Engineer: The target is a YozE SAM-like domain-containing protein from Sphingomonadaceae.

Target sequence: MGSLERHDAAGFRINVSEAPEKPIPFGRWVLEQTGRSGFLGQLATIAKTDRGFPKDGGPDAVRKRLGDTGADPEMFDAVDDAELDWASF

Starting nanobody sequence: QVQLVESGGGVVQPGRSLRLSCAASGFTLSSYGMGWYRQAPGKQRELVAYITSGSGKTRYADSVKGRFTISRDNSKNTMYLQMNSLKPEDTAVYYCARPEGYEGGRTYWGQGTQVTVSS

The two are predicted to dock like this:
């Protein structure tokens, strides 16, 4: 159980109306990862302190912002890993 | 207008290979993360393979690792799924998709291509 679950334990809401779609844009999803360890948590912390962070943007917009602000190379790898986690749920 | 069109599905015997194509229009495919999903009868749609928008890092469902390879050709604005060593369990409709969060929170899906693996 590695991710924030949108289902509660009440049951019957078999989420049948559609395949699980990501409920929020990638940028906002990153902002919610501050509790994560490793580079993903660091990325989330950087995002929270950046007033220009593209909260409603996808991974490409986040990469552009990190480049514009001179982020360390590890943050670009973190974005790739975040994108994979975000896409898998 | 964003469109995704899958092709390359068919009926094959176990152990054979297929290559699926996903032709994209209305956007530059390499600027977005892209995925292949599949839905078998009576099951939920599942992510099979994903390629990131940046360095093109990939991830695969455990059930297809070592057998399937996602790739893209930017000059043709097309994504591929090479499916080797096909098994009956791979039988499904395969969809390419651009996940939610890039434009207004909606995942863009193709119409799907059927893959049937049976002896």

Analyst: All structures and binding outcomes here are computed predictions, and none is measured in an experiment.

Engineer: Numbering each chain sequentially, what does E100D in the binder's CDR3 do?

Analyst: It is predicted to be helpful, and becomes the running best. Glutamate only grazes target P23 and W86, and the shorter aspartate only grazes target G58, P59 and W86. Binder Y102 gains packing against target A61, so the benefit may come from how the loop settles.

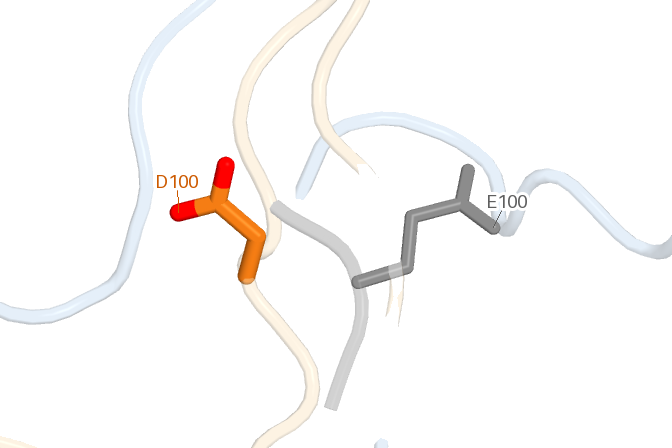
E100D, with the old binder overlaid on the new pose, the old side chain gray and the new orange; target residues, blue in other close-ups, are too distant to appear. Only one of the repeated predictions is pictured each time, with dashes for its possible hydrogen bonds; the text counts only contacts that most of the models share.

Engineer: What about Y102H, further along that loop?

Analyst: This variant is predicted to be harmless but no better, so tyrosine stays. Tyrosine lies against target G57, G58, D60 and A61 and hydrogen-bonds to D60. The smaller histidine keeps both glycine contacts and bonds to the G58 backbone, which may offset the losses.

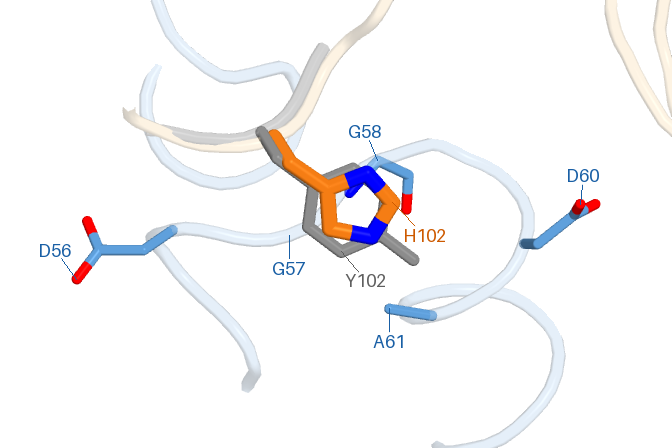
Y102H beside target D56, G57, G58, D60 and A61.

Engineer: And T107S, also in CDR3?

Analyst: It is predicted to be very harmful. Neither residue touches the target consistently, so direct contacts don't explain why a missing methyl group matters. Elsewhere, binder G101 loses its backbone hydrogen bond with target F26, and binder Y102 leaves target G58.

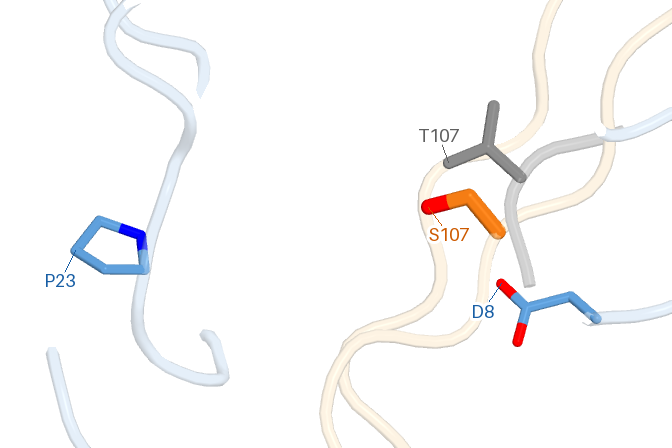
T107S with target D8 and P23.

Engineer: How does T52E in CDR2 fare?

Analyst: The prediction is that it is strongly harmful. Threonine hydrogen-bonds to target D80 and fits against D80, E83 and L84. Glutamate forms a salt bridge with target R63 but brings negative charge close to D80 and E83. The pose shifts, and binder S55 loses its bond to D80. A long, charged side chain probably fits poorly here.

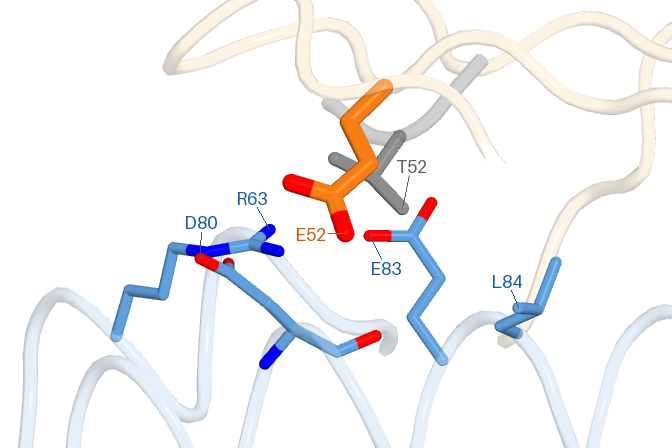
T52E among target R63, D80, E83 and L84.

Engineer: What happens with T107I?

Analyst: This substitution is predicted to be helpful, and joins E100D in the running best. Where threonine has no stable contact, isoleucine rests against target K22, plausibly using the lysine's hydrocarbon stretch. The binder repositions, and its framework W109 gains contact with target P20.

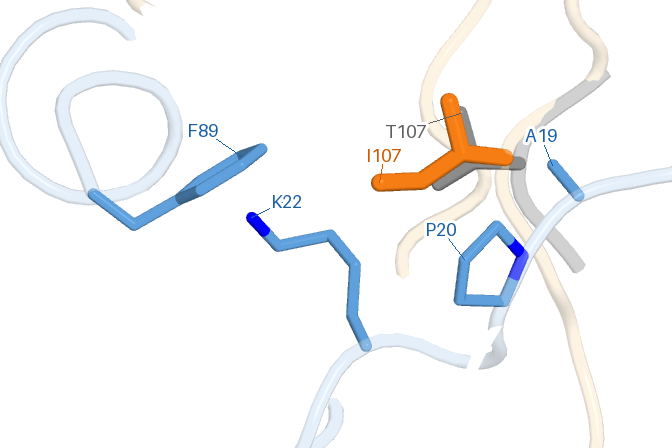
T107I with target A19, P20, K22 and F89, the old binder overlaid on the new pose.

Engineer: What does G101A do in CDR3?

Analyst: It is predicted to be harmful. Glycine's backbone hydrogen-bonds to the backbone of target F26, whereas alanine only brushes target W86 in a shifted pose. That bond may need glycine's small size or its backbone freedom.

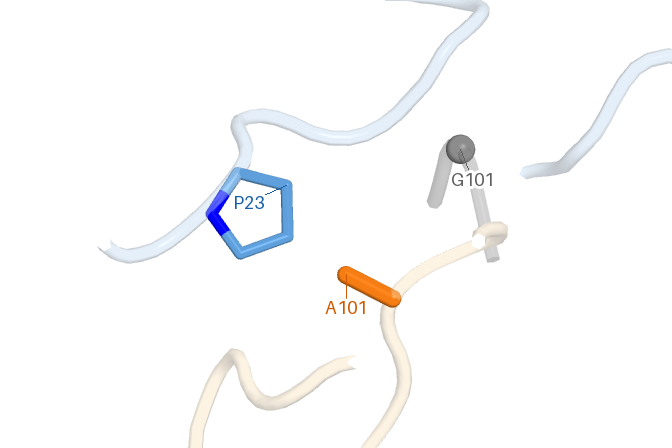
G101A near target P23, the old binder overlaid on the new pose.

Engineer: And G105R, in the same loop?

Analyst: Arginine there is predicted to be harmful. Glycine hardly reaches target K22, while arginine makes a backbone-to-backbone bond with it and leans on target P25. However, the binder moves, breaking its bonds from T52 to target D80 and from G101 to target F26. The new contacts apparently do not repay the rearrangement.

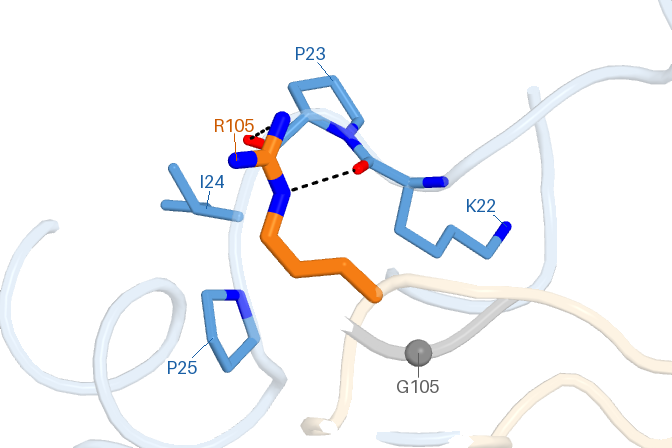
G105R alongside target K22, P23, I24 and P25.

Engineer: What about G101T?

Analyst: It is predicted to be severely harmful. The backbone bond to target F26 disappears, and threonine only skims target D56, G57, G58 and W86. As the pose changes, binder Y102 also loses its hold on target G58 and D60. A branched side chain seems to disturb this loop more than alanine does.

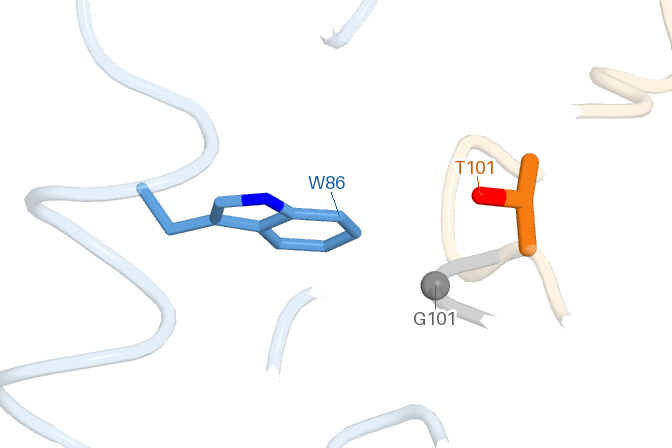
G101T near target W86, the old binder overlaid on the new pose.

Engineer: How does I107A compare with the running best?

Analyst: Alanine is predicted to be very harmful. It gives up isoleucine's packing against target K22 for a glancing contact with target P23. The pose shifts, with binder T52 losing target D80 and binder G101 losing target F26. Isoleucine's bulk may help hold the loop in place.

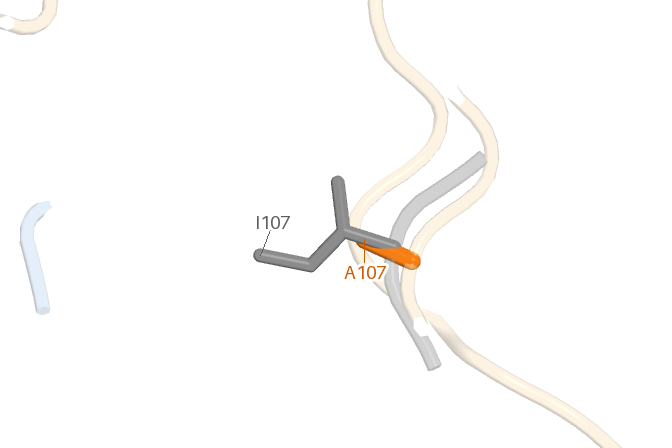
I107A, the old binder overlaid on the new pose, with no target residue near enough to draw.

Engineer: Back in CDR2, what does K57Y do?

Analyst: This variant is predicted to be highly harmful. Lysine lies along target D80 and L84 and forms a salt bridge with D81. Tyrosine keeps only the D80 contact, and in the altered pose binder W109 leaves target P20. This acidic helix probably prefers a flexible, positive partner to a neutral ring.

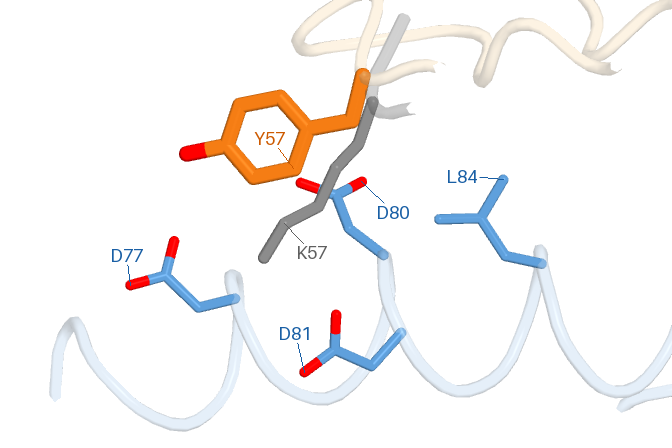
K57Y facing target D77, D80, D81 and L84.

Engineer: And P99I, near the start of CDR3?

Analyst: It is predicted to be helpful, and is carried forward with E100D+T107I. Both residues sit against target W86, but the pose changes. Binder E103 gains a salt bridge with target R28, and binder S53 a backbone hydrogen bond to target R63, while binder T52 loses target D80 and binder Y102 loses target G58. Isoleucine may free the backbone from proline's constraint while keeping a nonpolar surface against the tryptophan.

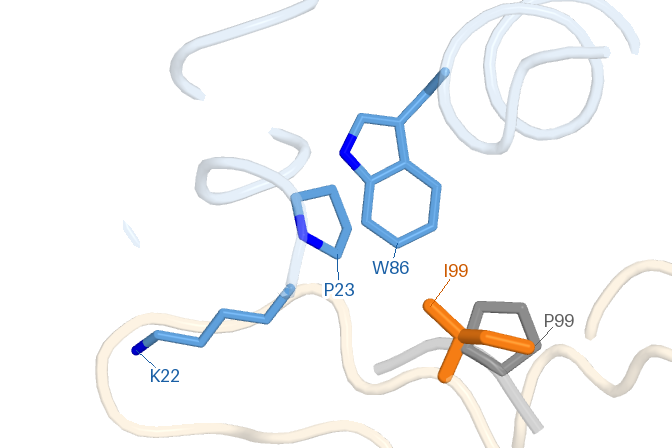
P99I with target K22, P23 and W86.

Engineer: What comes of I107D?

Analyst: Aspartate is predicted to be harmful. It replaces packing against target K22 with a salt bridge to that lysine, and binder Y102 regains target G58 and D60. Even so, nonpolar packing appears to be worth more here than charge pairing.

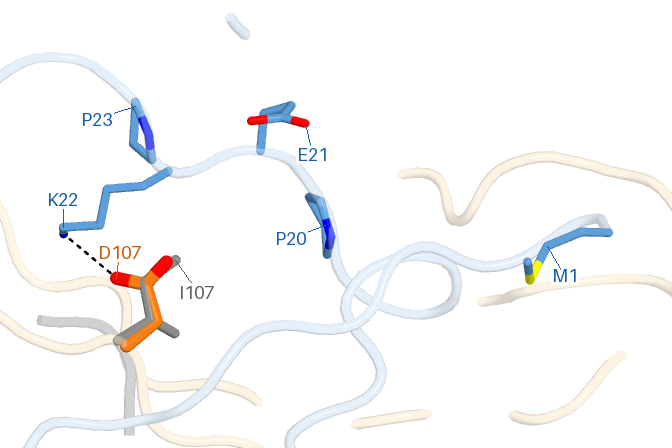
I107D near target P20, E21, K22 and P23.

Engineer: What about S55R in CDR2?

Analyst: It is predicted to be harmless, leaving the running best unchanged. Serine hydrogen-bonds to target D80. Arginine makes a backbone bond to D80, packs against it and target D77, and forms a salt bridge with D77. Binder T52 and K57 also gain contacts, while binder S53 loses its backbone bond to target R63. The additions bring no clear net benefit.

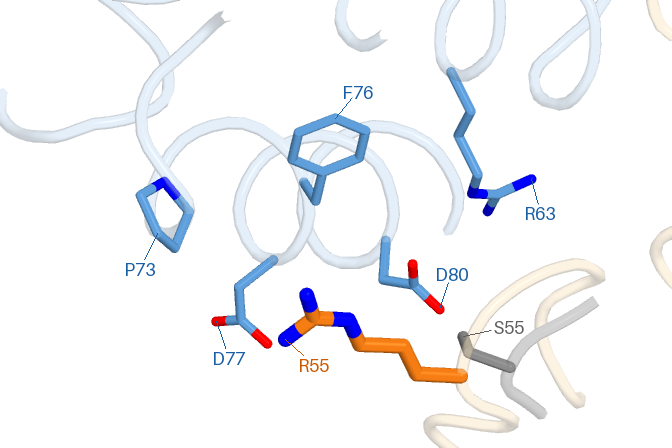
S55R with target R63, P73, F76, D77 and D80.

Engineer: And nearby T58D?

Analyst: That substitution is predicted to be neutral, and is not kept. Threonine and aspartate both just graze target L84, so this position probably contributes little to the interface.

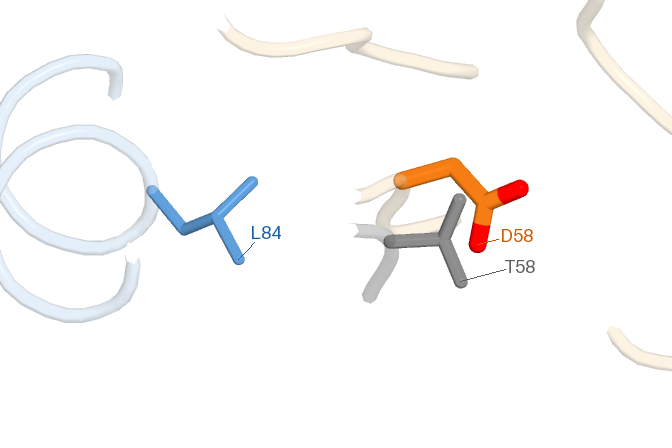
T58D beside target L84.

Engineer: How does I99S do?

Analyst: Serine is predicted to be harmful. Like isoleucine, it contacts target W86, but binder S53 loses its backbone bond to target R63, while binder Y102 recovers target G58 and D60. This suggests that isoleucine's nonpolar bulk matters, beyond simply removing proline.

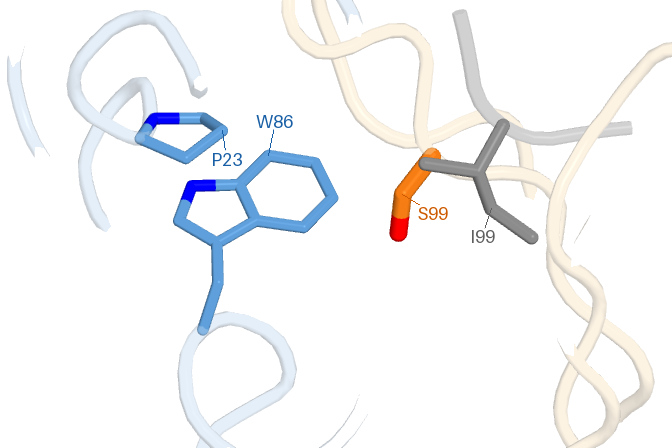
I99S with target P23 and W86.

Engineer: What does T52K do?

Analyst: It is predicted to be very harmful. Threonine's packing against target E83 and L84 gives way to contact with D80, and lysine's positive charge sits near target R63. The binder shifts, and its S53 loses hydrogen bonds to R63 and E83. With both charges faring badly, this site of mixed charge seems to suit a compact, neutral residue.

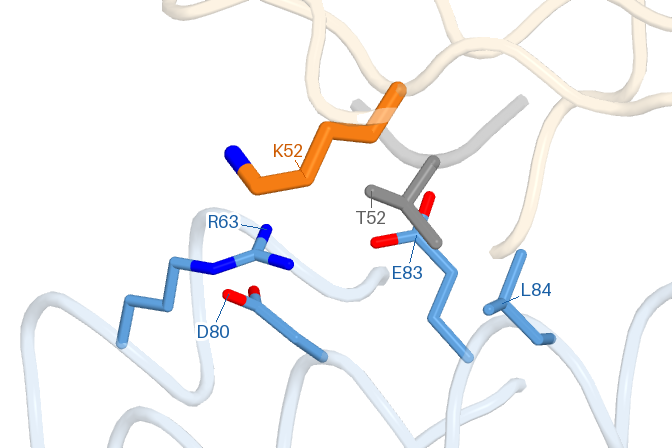
T52K among target R63, D80, E83 and L84.

Engineer: And I107F?

Analyst: Phenylalanine is predicted to be harmful. The ring meets target P20 and P23 instead of K22, and the binder's framework R45 loses contact with target A19. Being hydrophobic is apparently not enough, and isoleucine's shape probably counts too.

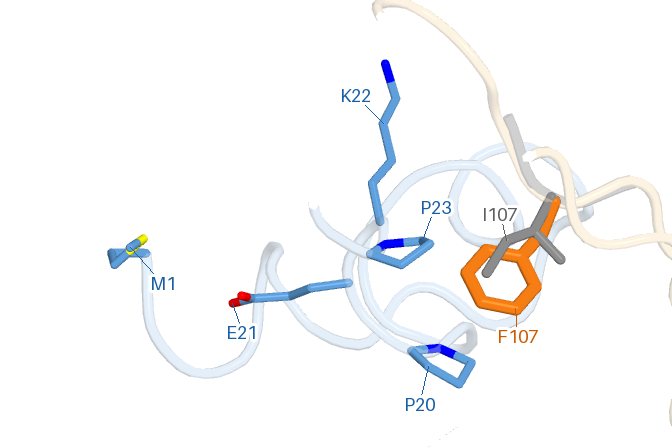
I107F near target P20, E21, K22 and P23.

Engineer: What happens with D100S?

Analyst: This variant is predicted to be strongly harmful. Aspartate scarcely touches target W86, whereas serine packs against target P59 and hydrogen-bonds to target E83. But the pose moves, and binder S53 loses a bond to E83, as does binder G101 to target F26. Aspartate may support the loop's placement indirectly.

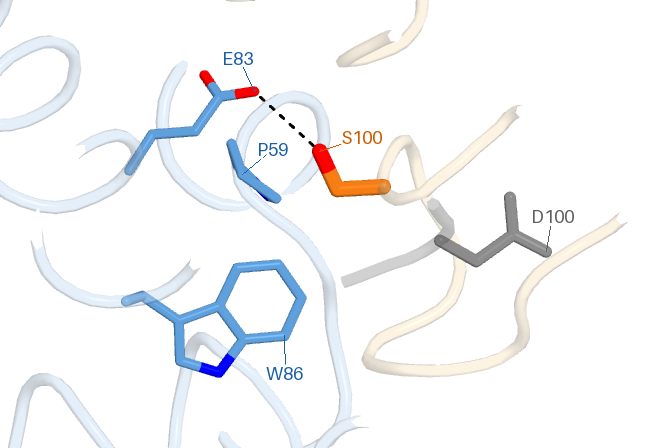
D100S with target P59, E83 and W86, the old binder overlaid on the new pose.

Engineer: What about S31I in CDR1?

Analyst: It is predicted to be harmless, with no advantage, so serine stays. Either residue makes only marginal contact with target D60. Binder T52 regains its bond and packing with target D80, without changing the overall outcome.

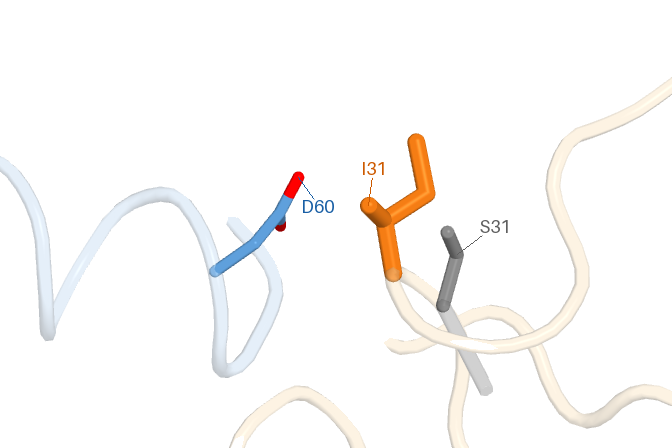
S31I beside target D60.

Engineer: Which design is best overall?

Analyst: It is P99I+E100D+T107I, predicted to be far better than the start, with a confidently modelled interface.

Final sequence: QVQLVESGGGVVQPGRSLRLSCAASGFTLSSYGMGWYRQAPGKQRELVAYITSGSGKTRYADSVKGRFTISRDNSKNTMYLQMNSLKPEDTAVYYCARIDGYEGGRIYWGQGTQVTVSS

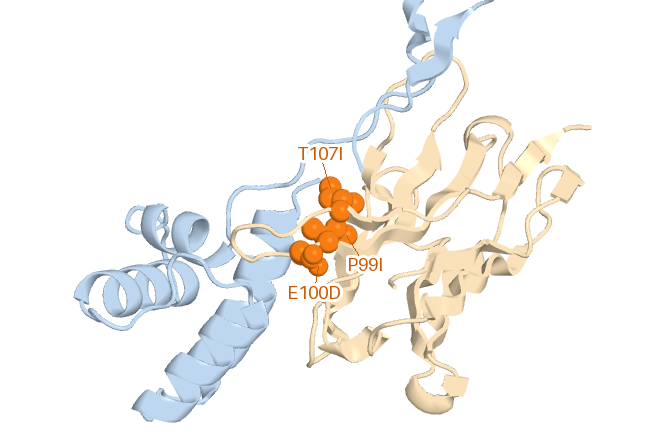
The whole final complex, target pale blue and binder pale orange, with the side chains of P99I+E100D+T107I as orange spheres.

Engineer: So what does this target want from a binder?

Analyst: Against the target's acidic helix, the predictions favor a CDR2 that offers hydroxyl groups and well-placed positive charges. Binder Y50 and S53 hydrogen-bond to target E83, and binder S55 to target D80. Binder K57 and R59 pair with target D81 and D85, while compact, neutral T52 fits against target E83 and L84. Binder Y50, S53 and R59 are never substituted, so their roles rest on modelled contacts alone.

In CDR3, they favor isoleucine at 99 against target W86, aspartate at 100, glycine at 101 for the backbone bond to target F26, and isoleucine at 107 against target K22. The framework adds packing around target A19, P20 and F89. Binder positions 31, 55, 58 and 102 each tolerate the one alternative tried.

The predictions argue against long, charged residues at binder position 52, tyrosine at 57, serine at 99 or 100, a side chain at 101, arginine at 105, and small, acidic or aromatic residues at 107. A new salt bridge or hydrogen bond does not by itself mean better predicted binding, especially when it displaces existing contacts.